# Designing an antibody against a DUF2274 domain protein

## The target and its site

The target is a DUF2274 domain-containing protein from Alphaproteobacteria; the sequence used here may be one domain of it. All structures and binding outcomes in these notes are computed predictions, and none has been measured in the laboratory.

Target sequence: MSKLRITLPAEEKPVNLRVQLSAALYRDIELYAEILSVDHPGRSVEPQSLIAPMLENFITNDRSFREAKKRRLNGASP

The site joins two kinds of surface. One is helical: R27, E30, L31, E34 and I35, followed by S37, V38 and D39, with P47 and Q48 further along. The other is a loop containing P41, G42, S44, V45 and E46. Charged residues (R27, E30, E34, E46) therefore sit close to greasy ones (L31, I35, V38).

The binder is an antibody Fv. H: and L: mark its heavy and light chains, residues without a prefix belong to the target, and numbering simply runs along each chain as shown.

Starting design: VH: QVQLQESGAELVRPGASVKLSCKASGYTFTKQRMNWVKQRPGQGLEWIGNIHPGNGETNYNQKFKDKATLTVDKSSNTAYIQLSSPTSEDSAVYYCTRGRFIFLYWGQGTTLTVSA VL: DIQLTQSPALMSASPGEKVTMTCSASSSVDYMYWYQQKPRSSPKPWIYLTSKLASGVPARFSGSGSGTSYSLTISSMEAEDAATYYCQQHSGNTATFGGGTKLELK

The two are predicted to dock like this:
């Protein structure tokens, strides 16, 4: 019997990064979390949990980037 | 539900160190700053300082930096304020309140009386 | 260290009157926060980010200002509005409160 029961990962593992943010930027992220907590009183929003969604939102809503990515993925097809 | 439950009223003699507590529930304790606020009878609010329970970072009002020490116990989700060498000037209600900028959730307050 | 001065320290208003109280900062701040406190109760968040009402605050309340000058206004006084109001700011890693304005029903 073959050893071809190798399953591809359904998703990649998360990448952990250590980044330096300006104090002013982090204060804005903290304020953002507190405003969300005011608007949703039953939920506690932690500032650190917003960083990944903010990056994802920026990339997802960058139309120029999405179009450039689509062209590179389809580059074999003129 | 976010809840901050403070310890009961305390009566102490001058000079006897005292430690007040604030037990937090309904959120991730280690990810939100806890503040302490003093209010003497018939007086206004004074911010004492805060602590970030995740890393122990503290910020103090300069007026209180030699009076108050803020600590946490992560395992019990409890914040503490210890008052050194209390005098009658320290007789007040002490509130804990959560927040970095907006103090949305407040404990019920602990009355400290330093007997003459 | 930014100091907040509230004026007046004490005021009275009859039902229906417009009420305005002020909070002055010793140097410029980005936002002002306001709390309502009634006797034997913890302070309640009232206005945040200078002008946004906290949950459950009646629409007759408003906040305004910028720089060093901020105010809380009640368009039409009601009996339940009798309380002490505190302003608060954050600068850097520290916070300060004003001395409070006690609003009584006339």
């Amino acid at each position: 019997m073959s050893k071809l029961r190798i399953t591809l990962p359904a998703e990649e593992k998360p990448v952990n990064l250590r980044v330096q943010l300006s104090a002013a930027l982090y204060r804005d992220i903290e304020l953002y979390a507190e405003i969300l907590s005011v608007d949703h009183p039953g939920r506690s929003v932690e500032p650190q949990s917003l960083i990944a969604p903010m990056l994802e939102n920026f990339i997802t809503n960058d139309r120029s980037f999405r179009e450039a990515k689509k062209r590179r993925l389809n580059g074999a097809s003129p | 539900q976010v809840q901050l439950q403070e310890s009961g009223a305390e009566l102490v003699r001058p000079g006897a160190s005292v430690k007040l507590s604030c037990k937090a529930s309904g959120y991730t304790f280690t990810k939100q700053r806890m503040n302490w606020v003093k209010q003497r009878p018939g007086q206004g609010l004074e911010w004492i300082g805060n602590i970030h329970p995740g890393n122990g970072e503290t910020n103090y009002n300069q007026k209180f930096k030699d009076k108050a020490t803020l600590t946490v116990d992560k395992s019990s989700n409890t914040a503490y304020i210890q008052l050194s060498s209390p005098t009658s000037e320290d007789s007040a209600v002490y509130y804990c309140t959560r927040g970095r900028f907006i103090f949305l959730y407040w404990g019920q307050g602990t009355t400290l009386t330093v007997s003459a | 260290d930014i100091q907040l001065t509230q004026s007046p320290a004490l005021m009275s208003a009859s039902p229906g009157e417009k009420v305005t109280m002020t909070c002055s900062a010793s140097s410029s701040v980005d936002y002002m926060y306001w709390y309502q406190q009634k006797p034997r109760s913890s302070p309640k968040p009232w206005i945040y980010l200078t002008s946004k009402l906290a949950s459950g605050v009646p629409a007759r309340f408003s906040g305004s200002g910028s720089g060093t000058s901020y105010s809380l206004t009640i368009s039409s006084m009601e009996a339940e509005d009798a309380a002490t109001y505190y302003c608060q700011q954050h600068s850097g890693n520290t916070a300060t409160f004003g001395g409070g304005t006690k609003l009584e029903l006339k």

In the starting model, CDR-H1 meets the loop: H:T28 hydrogen-bonds to E46, H:K31 lies against E46, and H:Q32 bonds to S44 and V45. CDR-H3 covers the helix, with H:R98 reaching S44, H:R100 forming a salt bridge with E30, and H:F101, H:I102 and H:L104 supplying greasy contact. The light chain adds L:Y48 against V38 and L:L49 against L31 and I35.

Each candidate below is compared with the current lead, meaning the best design so far. Try to guess each result before reading on.

## CDR-H1 over the loop

The mutation is H:Q32F. The glutamine hydrogen-bonds to the side chain of S44 and to the backbone of V45.

The predicted effect is positive, and H:Q32F is carried forward. The phenylalanine gives up both hydrogen bonds and lies across S44, V45 and E46, while H:R33 picks up a salt bridge with E30. A likely reason is that a broad aromatic ring covers this stretch of loop better than a slim polar chain.

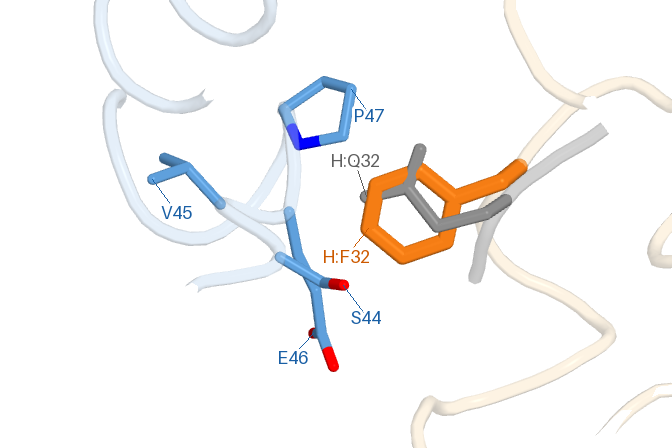
H:Q32F beside target S44, V45, E46 and P47, with the old side chain in gray, the new one in orange and the target's residues in blue. Throughout, dashed lines are the polar contacts of just the one model drawn; some don't hold up in repeat predictions, and the text doesn't count them.

## The centre of CDR-H3

The next candidate pairs H:F101K with L:N93Y. H:F101 sits in mid-loop, its ring against R27, E30 and L31 and its backbone bonded to E34. L:N93, in CDR-L3, has no steady contact with the target.

This candidate ranks far worse, so the current lead stands. Neither new residue is placed with confidence, so no new contacts can be read. Lysine does bring a positive charge to a spot beside R27, which may contribute, but the two mutations are not separated.

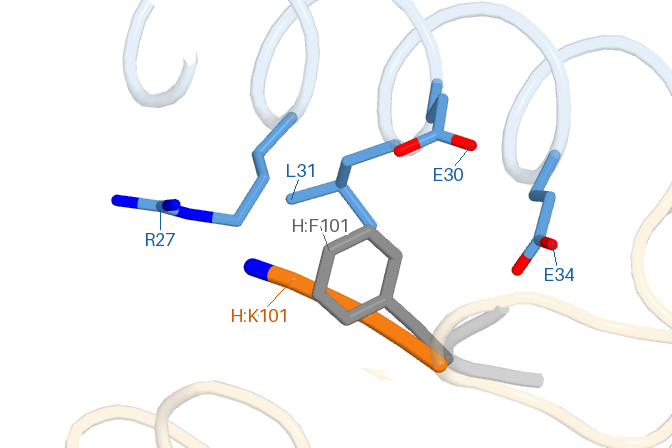
H:F101K laid onto the earlier design's pose, with target R27, E30, L31 and E34.

The same position is then tested alone, with H:F101L. Leucine is still greasy but has no aromatic ring, so this asks whether greasiness is enough against R27, E30 and L31.

The candidate ranks worse and is dropped. The leucine's placement is again too uncertain to interpret, though the result fits a preference for the ring.

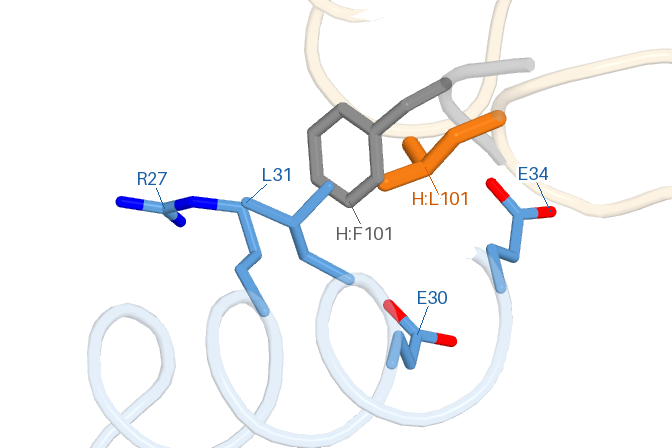
H:F101L with target R27, E30, L31 and E34.

Two residues earlier in the loop comes H:G99N. The glycine has no side chain and only grazes E34.

Here the predicted effect is positive, and H:G99N joins the lead. The asparagine now rests against E34, and H:I102 gains contact with I35. Probably a small polar side chain suits the space beside this charged residue, where glycine offers almost nothing.

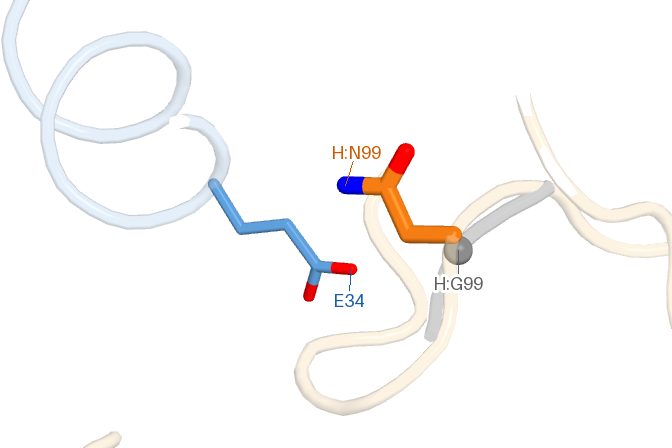
H:G99N beside target E34.

## CDR-H1 and CDR-L2 together

Now H:Y27E and L:S55Y are made together. In the lead, H:Y27 sits in CDR-H1 and brushes S44; L:S55, in CDR-L2, makes only slight contact with V38 and P41.

The pair ranks worse than the current lead, which stays as it is. Both new residues do find partners, H:E27 hydrogen-bonding to S44 and L:Y55 lying against P41, but H:R98 loses its own bond to S44. The glutamate also adds negative charge to a region that holds the acidic E46, a plausible cost, though either mutation could be responsible.

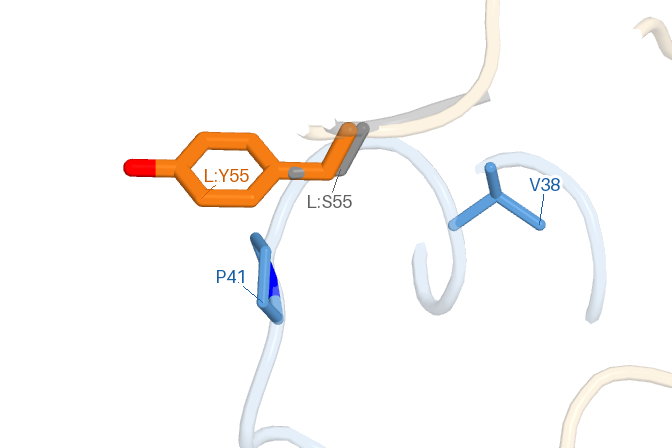
L:S55Y beside target V38 and P41.

The following candidate combines H:F32G with L:S55V. It removes the ring that covers S44, V45 and E46, and swaps the small polar serine for a greasy valine.

The predicted effect is negative, and neither mutation is kept. Neither new residue holds a steady contact. H:T28 loses its bond to E46, H:R33 its salt bridge with E30, and H:R98 its bond to S44, while L:Y31 gains contact with L31. Losing the aromatic cover over the loop is the likelier cause, but the pair cannot prove it.

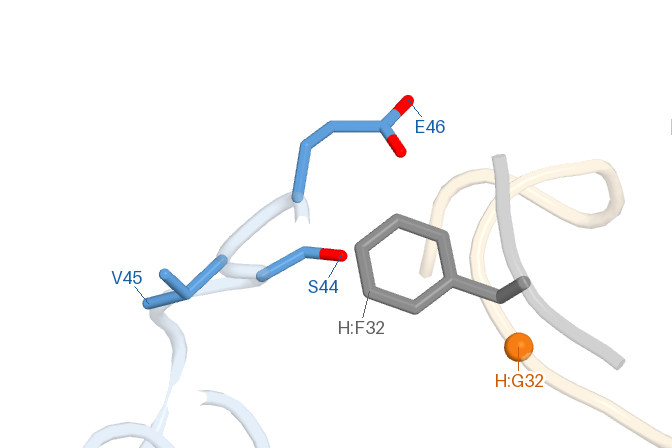
H:F32G beside target S44, V45 and E46.

## CDR-L3 and the ends of CDR-H3

L:T94V changes a CDR-L3 residue that has no steady contact with the target.

The candidate ranks level with the lead, which is left unchanged. Valine makes no steady contact either, so the swap of a polar side chain for a greasy one of similar size has little to act on.

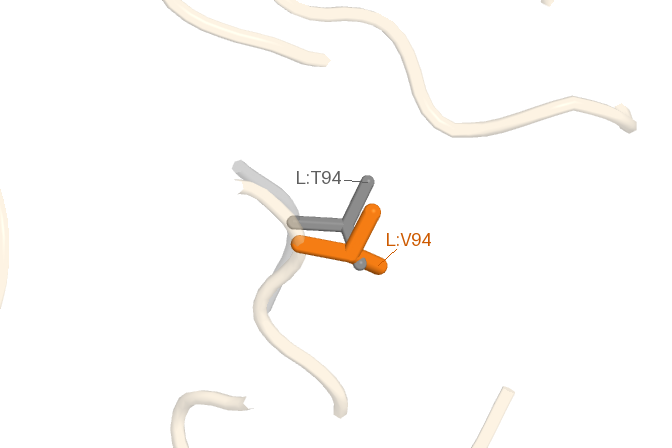
L:T94V, with no target residue close enough to be drawn.

H:L104A trims a greasy side chain near the end of CDR-H3, where the leucine lies against S37 and V38.

Again there is no real predicted change, and the lead stays the same. The alanine is too short to keep a steady contact, but L:L49 gains one with L31, which may offset the loss.

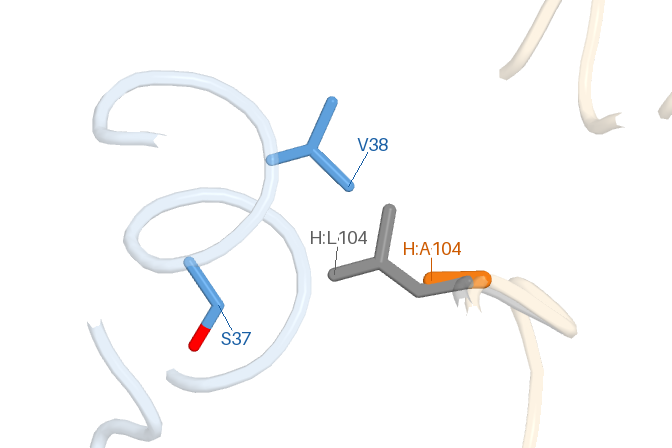
H:L104A beside target S37 and V38.

Back at the other end of the loop, H:N99Q lengthens the asparagine that rests against E34 while keeping the same polar group.

This ranks worse than the lead, and asparagine stays. The glutamine touches E34 too, so the listed contacts do not explain the drop. What can be said is that the extra length brings no predicted benefit here.

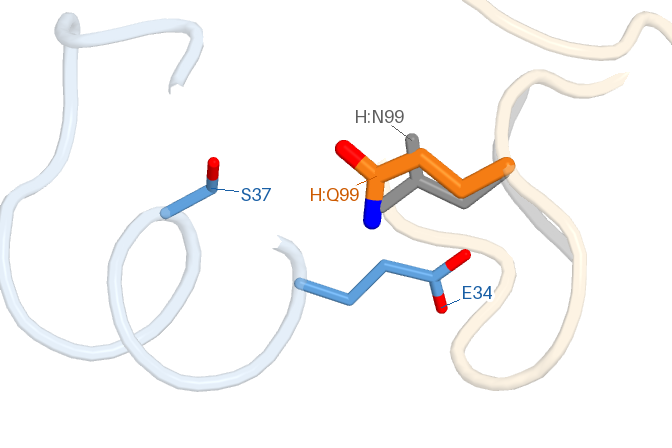
H:N99Q beside target E34 and S37.

## Charge near E46 and support from CDR-L3

H:K31Y replaces a CDR-H1 lysine that lies against E46 with a large aromatic residue.

The predicted effect is negative, and the lysine is retained. This happens even though contact spreads: H:Y31 touches E46 and Q48, H:F32 reaches P47, and L:S55 meets P41. One inference is that a positive charge beside the acidic E46 matters more than added surface.

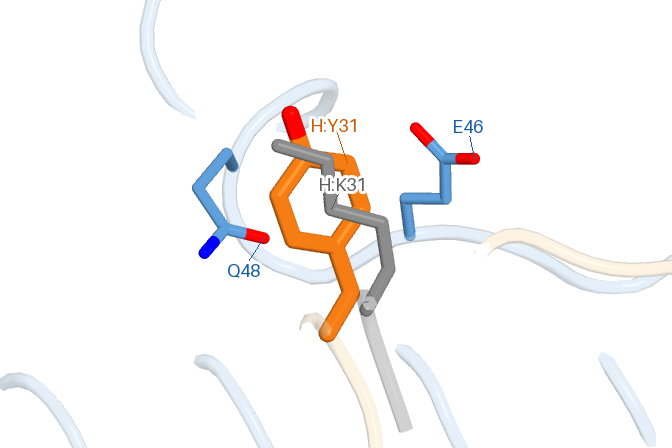
H:K31Y beside target E46 and Q48.

L:H90V sits in CDR-L3, and its histidine has no steady contact with the target.

The candidate ranks better, so L:H90V is carried forward. The valine does not touch the target steadily either; the only listed gain is L:L49 against L31. That same gain accompanied H:L104A without improving its rank, so it is weak evidence. The benefit is probably indirect, and the contacts leave it unexplained.

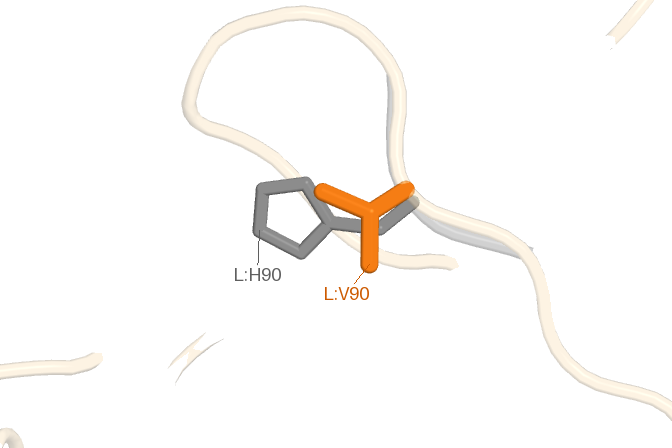
L:H90V, with no target residue close enough to be drawn.

## Neighbours within CDR-H1

Two CDR-H1 mutations come together next, H:Y27F and H:F32D. The first strips a hydroxyl from a residue that brushes S44; the second puts a small acid where the ring covers S44, V45 and E46.

This pair ranks worse, and the lead does not change. The interface rearranges: H:F27 lies against G42, H:D32 hydrogen-bonds to S44, the backbone of H:T28 also bonds to S44, H:K31 touches S44, and H:V2 meets P41. In exchange, H:T28 loses E46, H:R98 loses S44, and H:I102 loses I35. An acid near E46 in place of a ring is a reasonable suspect, though H:Y27F is not ruled out.

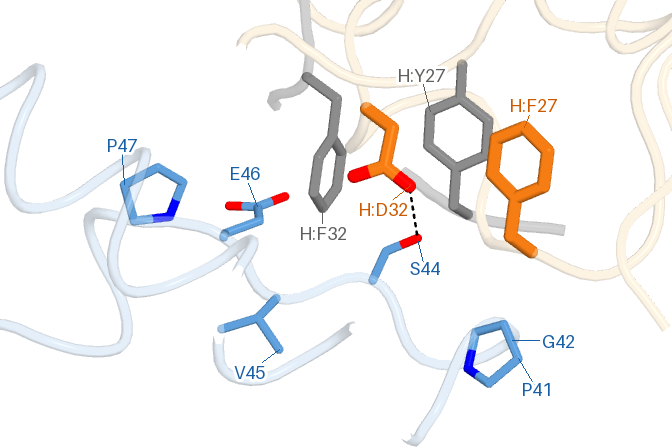
H:F32D and H:Y27F with target P41, G42, S44, V45, E46 and P47.

The next candidate carries H:R33I and L:A54V. H:R33 forms a salt bridge with E30, while L:A54, in CDR-L2, has no steady contact with the target.

The predicted effect is positive, and both mutations enter the lead. H:I33 now only skims E30, and L:V54 only skims V38. H:R100 still holds its salt bridge with E30 and no longer sits close to the like charge of R27. Possibly one arginine is enough for E30, but the share owed to each mutation is unknown.

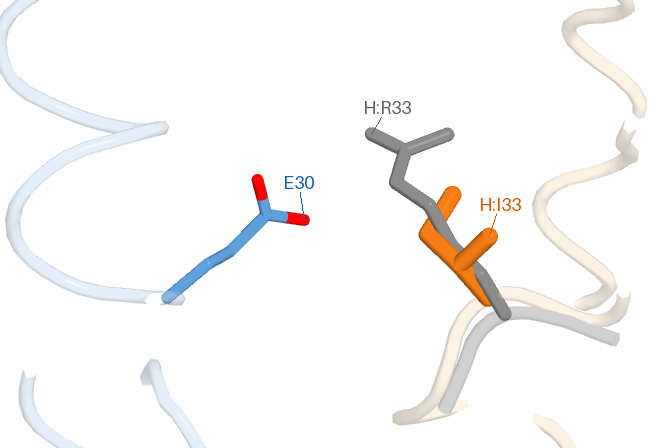
H:R33I beside target E30.

## Anchors in CDR-H3, CDR-H1 and CDR-L2

H:R100A is paired with L:S55W. The arginine lies along R27 and E30, forms the salt bridge with E30, and bonds to E34 through its backbone. L:S55 just grazes P41.

The pair ranks worse than the lead, and both mutations are dropped. H:A100 keeps only the backbone bond to E34. L:W55 does settle against P41, and the backbone of L:G92 gains a bond to R27. These gains apparently do not repay the lost charge pairing with E30, if that is indeed the cause.

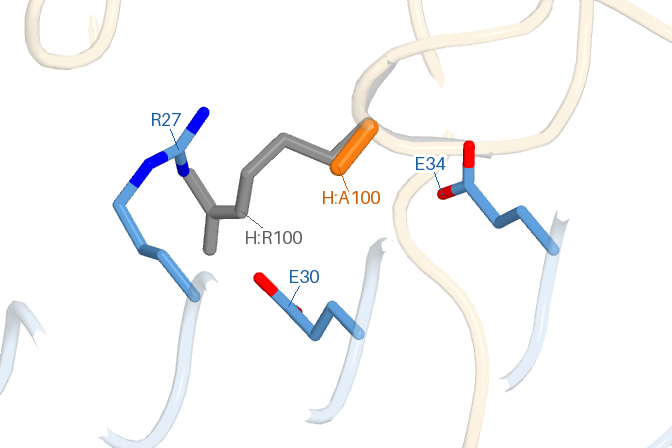
H:R100A with target R27, E30 and E34.

H:K31A comes with L:L49P. In the current lead the lysine lies against E46 and hydrogen-bonds to Q48, and L:L49 covers L31 and I35.

The predicted effect is negative, leaving the lead intact. H:A31 still touches E46 but loses Q48, and L:P49 keeps I35 but loses L31. Several neighbours shift in to help: H:I102 and L:Y31 reach L31, and L:Y48 reaches I35. Loss of the lysine's charge near E46 would fit the result, but L:L49P may share the blame.

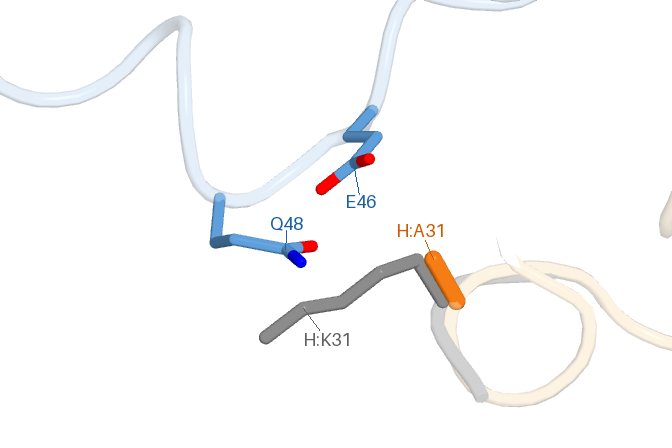
H:K31A beside target E46 and Q48.

## The greasy patch under H:I102

H:I102Y enlarges a CDR-H3 residue whose side chain nestles against E34, I35 and V38 and whose backbone bonds to E34.

This candidate ranks far worse, and isoleucine stays. The tyrosine keeps the backbone bond and touches V38, but loses E34 and I35. H:F101 gains E30, while L:L49 loses L31 and L:N93 loses a hydrogen bond to R27. The ring is probably too bulky for this spot.

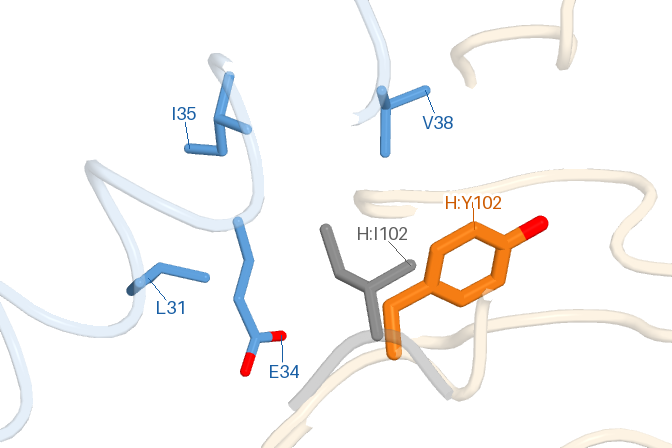
H:I102Y with target L31, E34, I35 and V38.

H:I102L is a gentler test: leucine matches isoleucine in size and greasiness and differs only in branching.

It too ranks worse, though not by the same large margin, and the lead is unchanged. Only the backbone bond to E34 survives; the side-chain contacts vanish, H:L104 loses S37, and H:F101 gains E30. The shape of the side chain, beyond its greasiness, seems to matter.

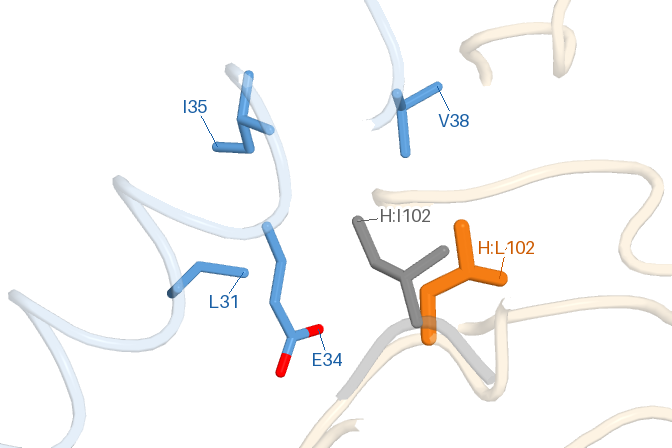
H:I102L with target L31, E34, I35 and V38.

## The best design and what this target wants

The overall best design carries H:Q32F, H:R33I, H:G99N, L:A54V and L:H90V. It ranks far better than the starting design, and its predicted interface is held with moderate confidence.

Final design: VH: QVQLQESGAELVRPGASVKLSCKASGYTFTKFIMNWVKQRPGQGLEWIGNIHPGNGETNYNQKFKDKATLTVDKSSNTAYIQLSSPTSEDSAVYYCTRNRFIFLYWGQGTTLTVSA VL: DIQLTQSPALMSASPGEKVTMTCSASSSVDYMYWYQQKPRSSPKPWIYLTSKLVSGVPARFSGSGSGTSYSLTISSMEAEDAATYYCQQVSGNTATFGGGTKLELK

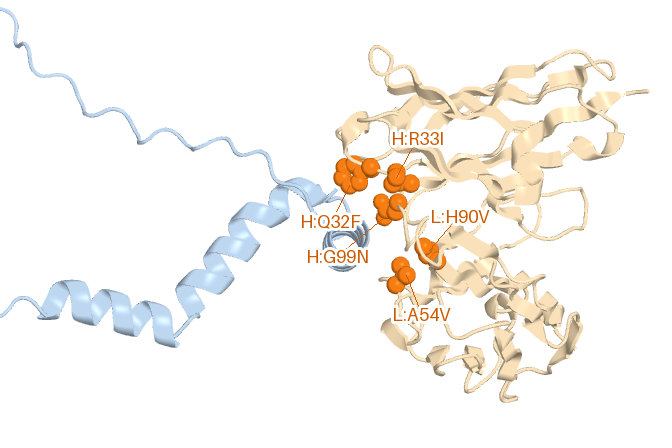
The whole final complex, with the target in pale blue, the binder in pale orange and the side chains that differ from the start as orange spheres.

The predictions favor a binder that treats the two surfaces differently. Over the loop at S44, V45 and E46, they favor an aromatic residue at H:32; glutamine ranks lower there, as do the candidates carrying glycine or aspartate. Beside E46, they favor lysine at H:31: tyrosine alone ranks worse, and alanine does so alongside another mutation. Extra negative charge in this area is best avoided, though it was tried only within pairs.

On the helix, CDR-H3 carries most of the interface. The predictions favor phenylalanine at H:101 against R27 and L31, and isoleucine at H:102 against I35 and V38, where both a close relative and a bulkier ring do worse. At H:99, a short polar side chain beside E34 ranks above both none and a longer one. An arginine at H:100 to pair with E30 looks valuable, though its removal was tested only with a second change; a second arginine at H:33 appears unnecessary.

Other positions are more forgiving or less clear. H:104 tolerates trimming, and L:94 tolerates a swap. Larger side chains at L:55 reach P41 but never appear in a better-ranked candidate, always in company with another mutation. L:H90V helps for reasons the contacts do not show, a reminder that residues away from the target can still matter. H:R98 and L:Y48, which reach S44 and V38, were never varied, so their importance remains open.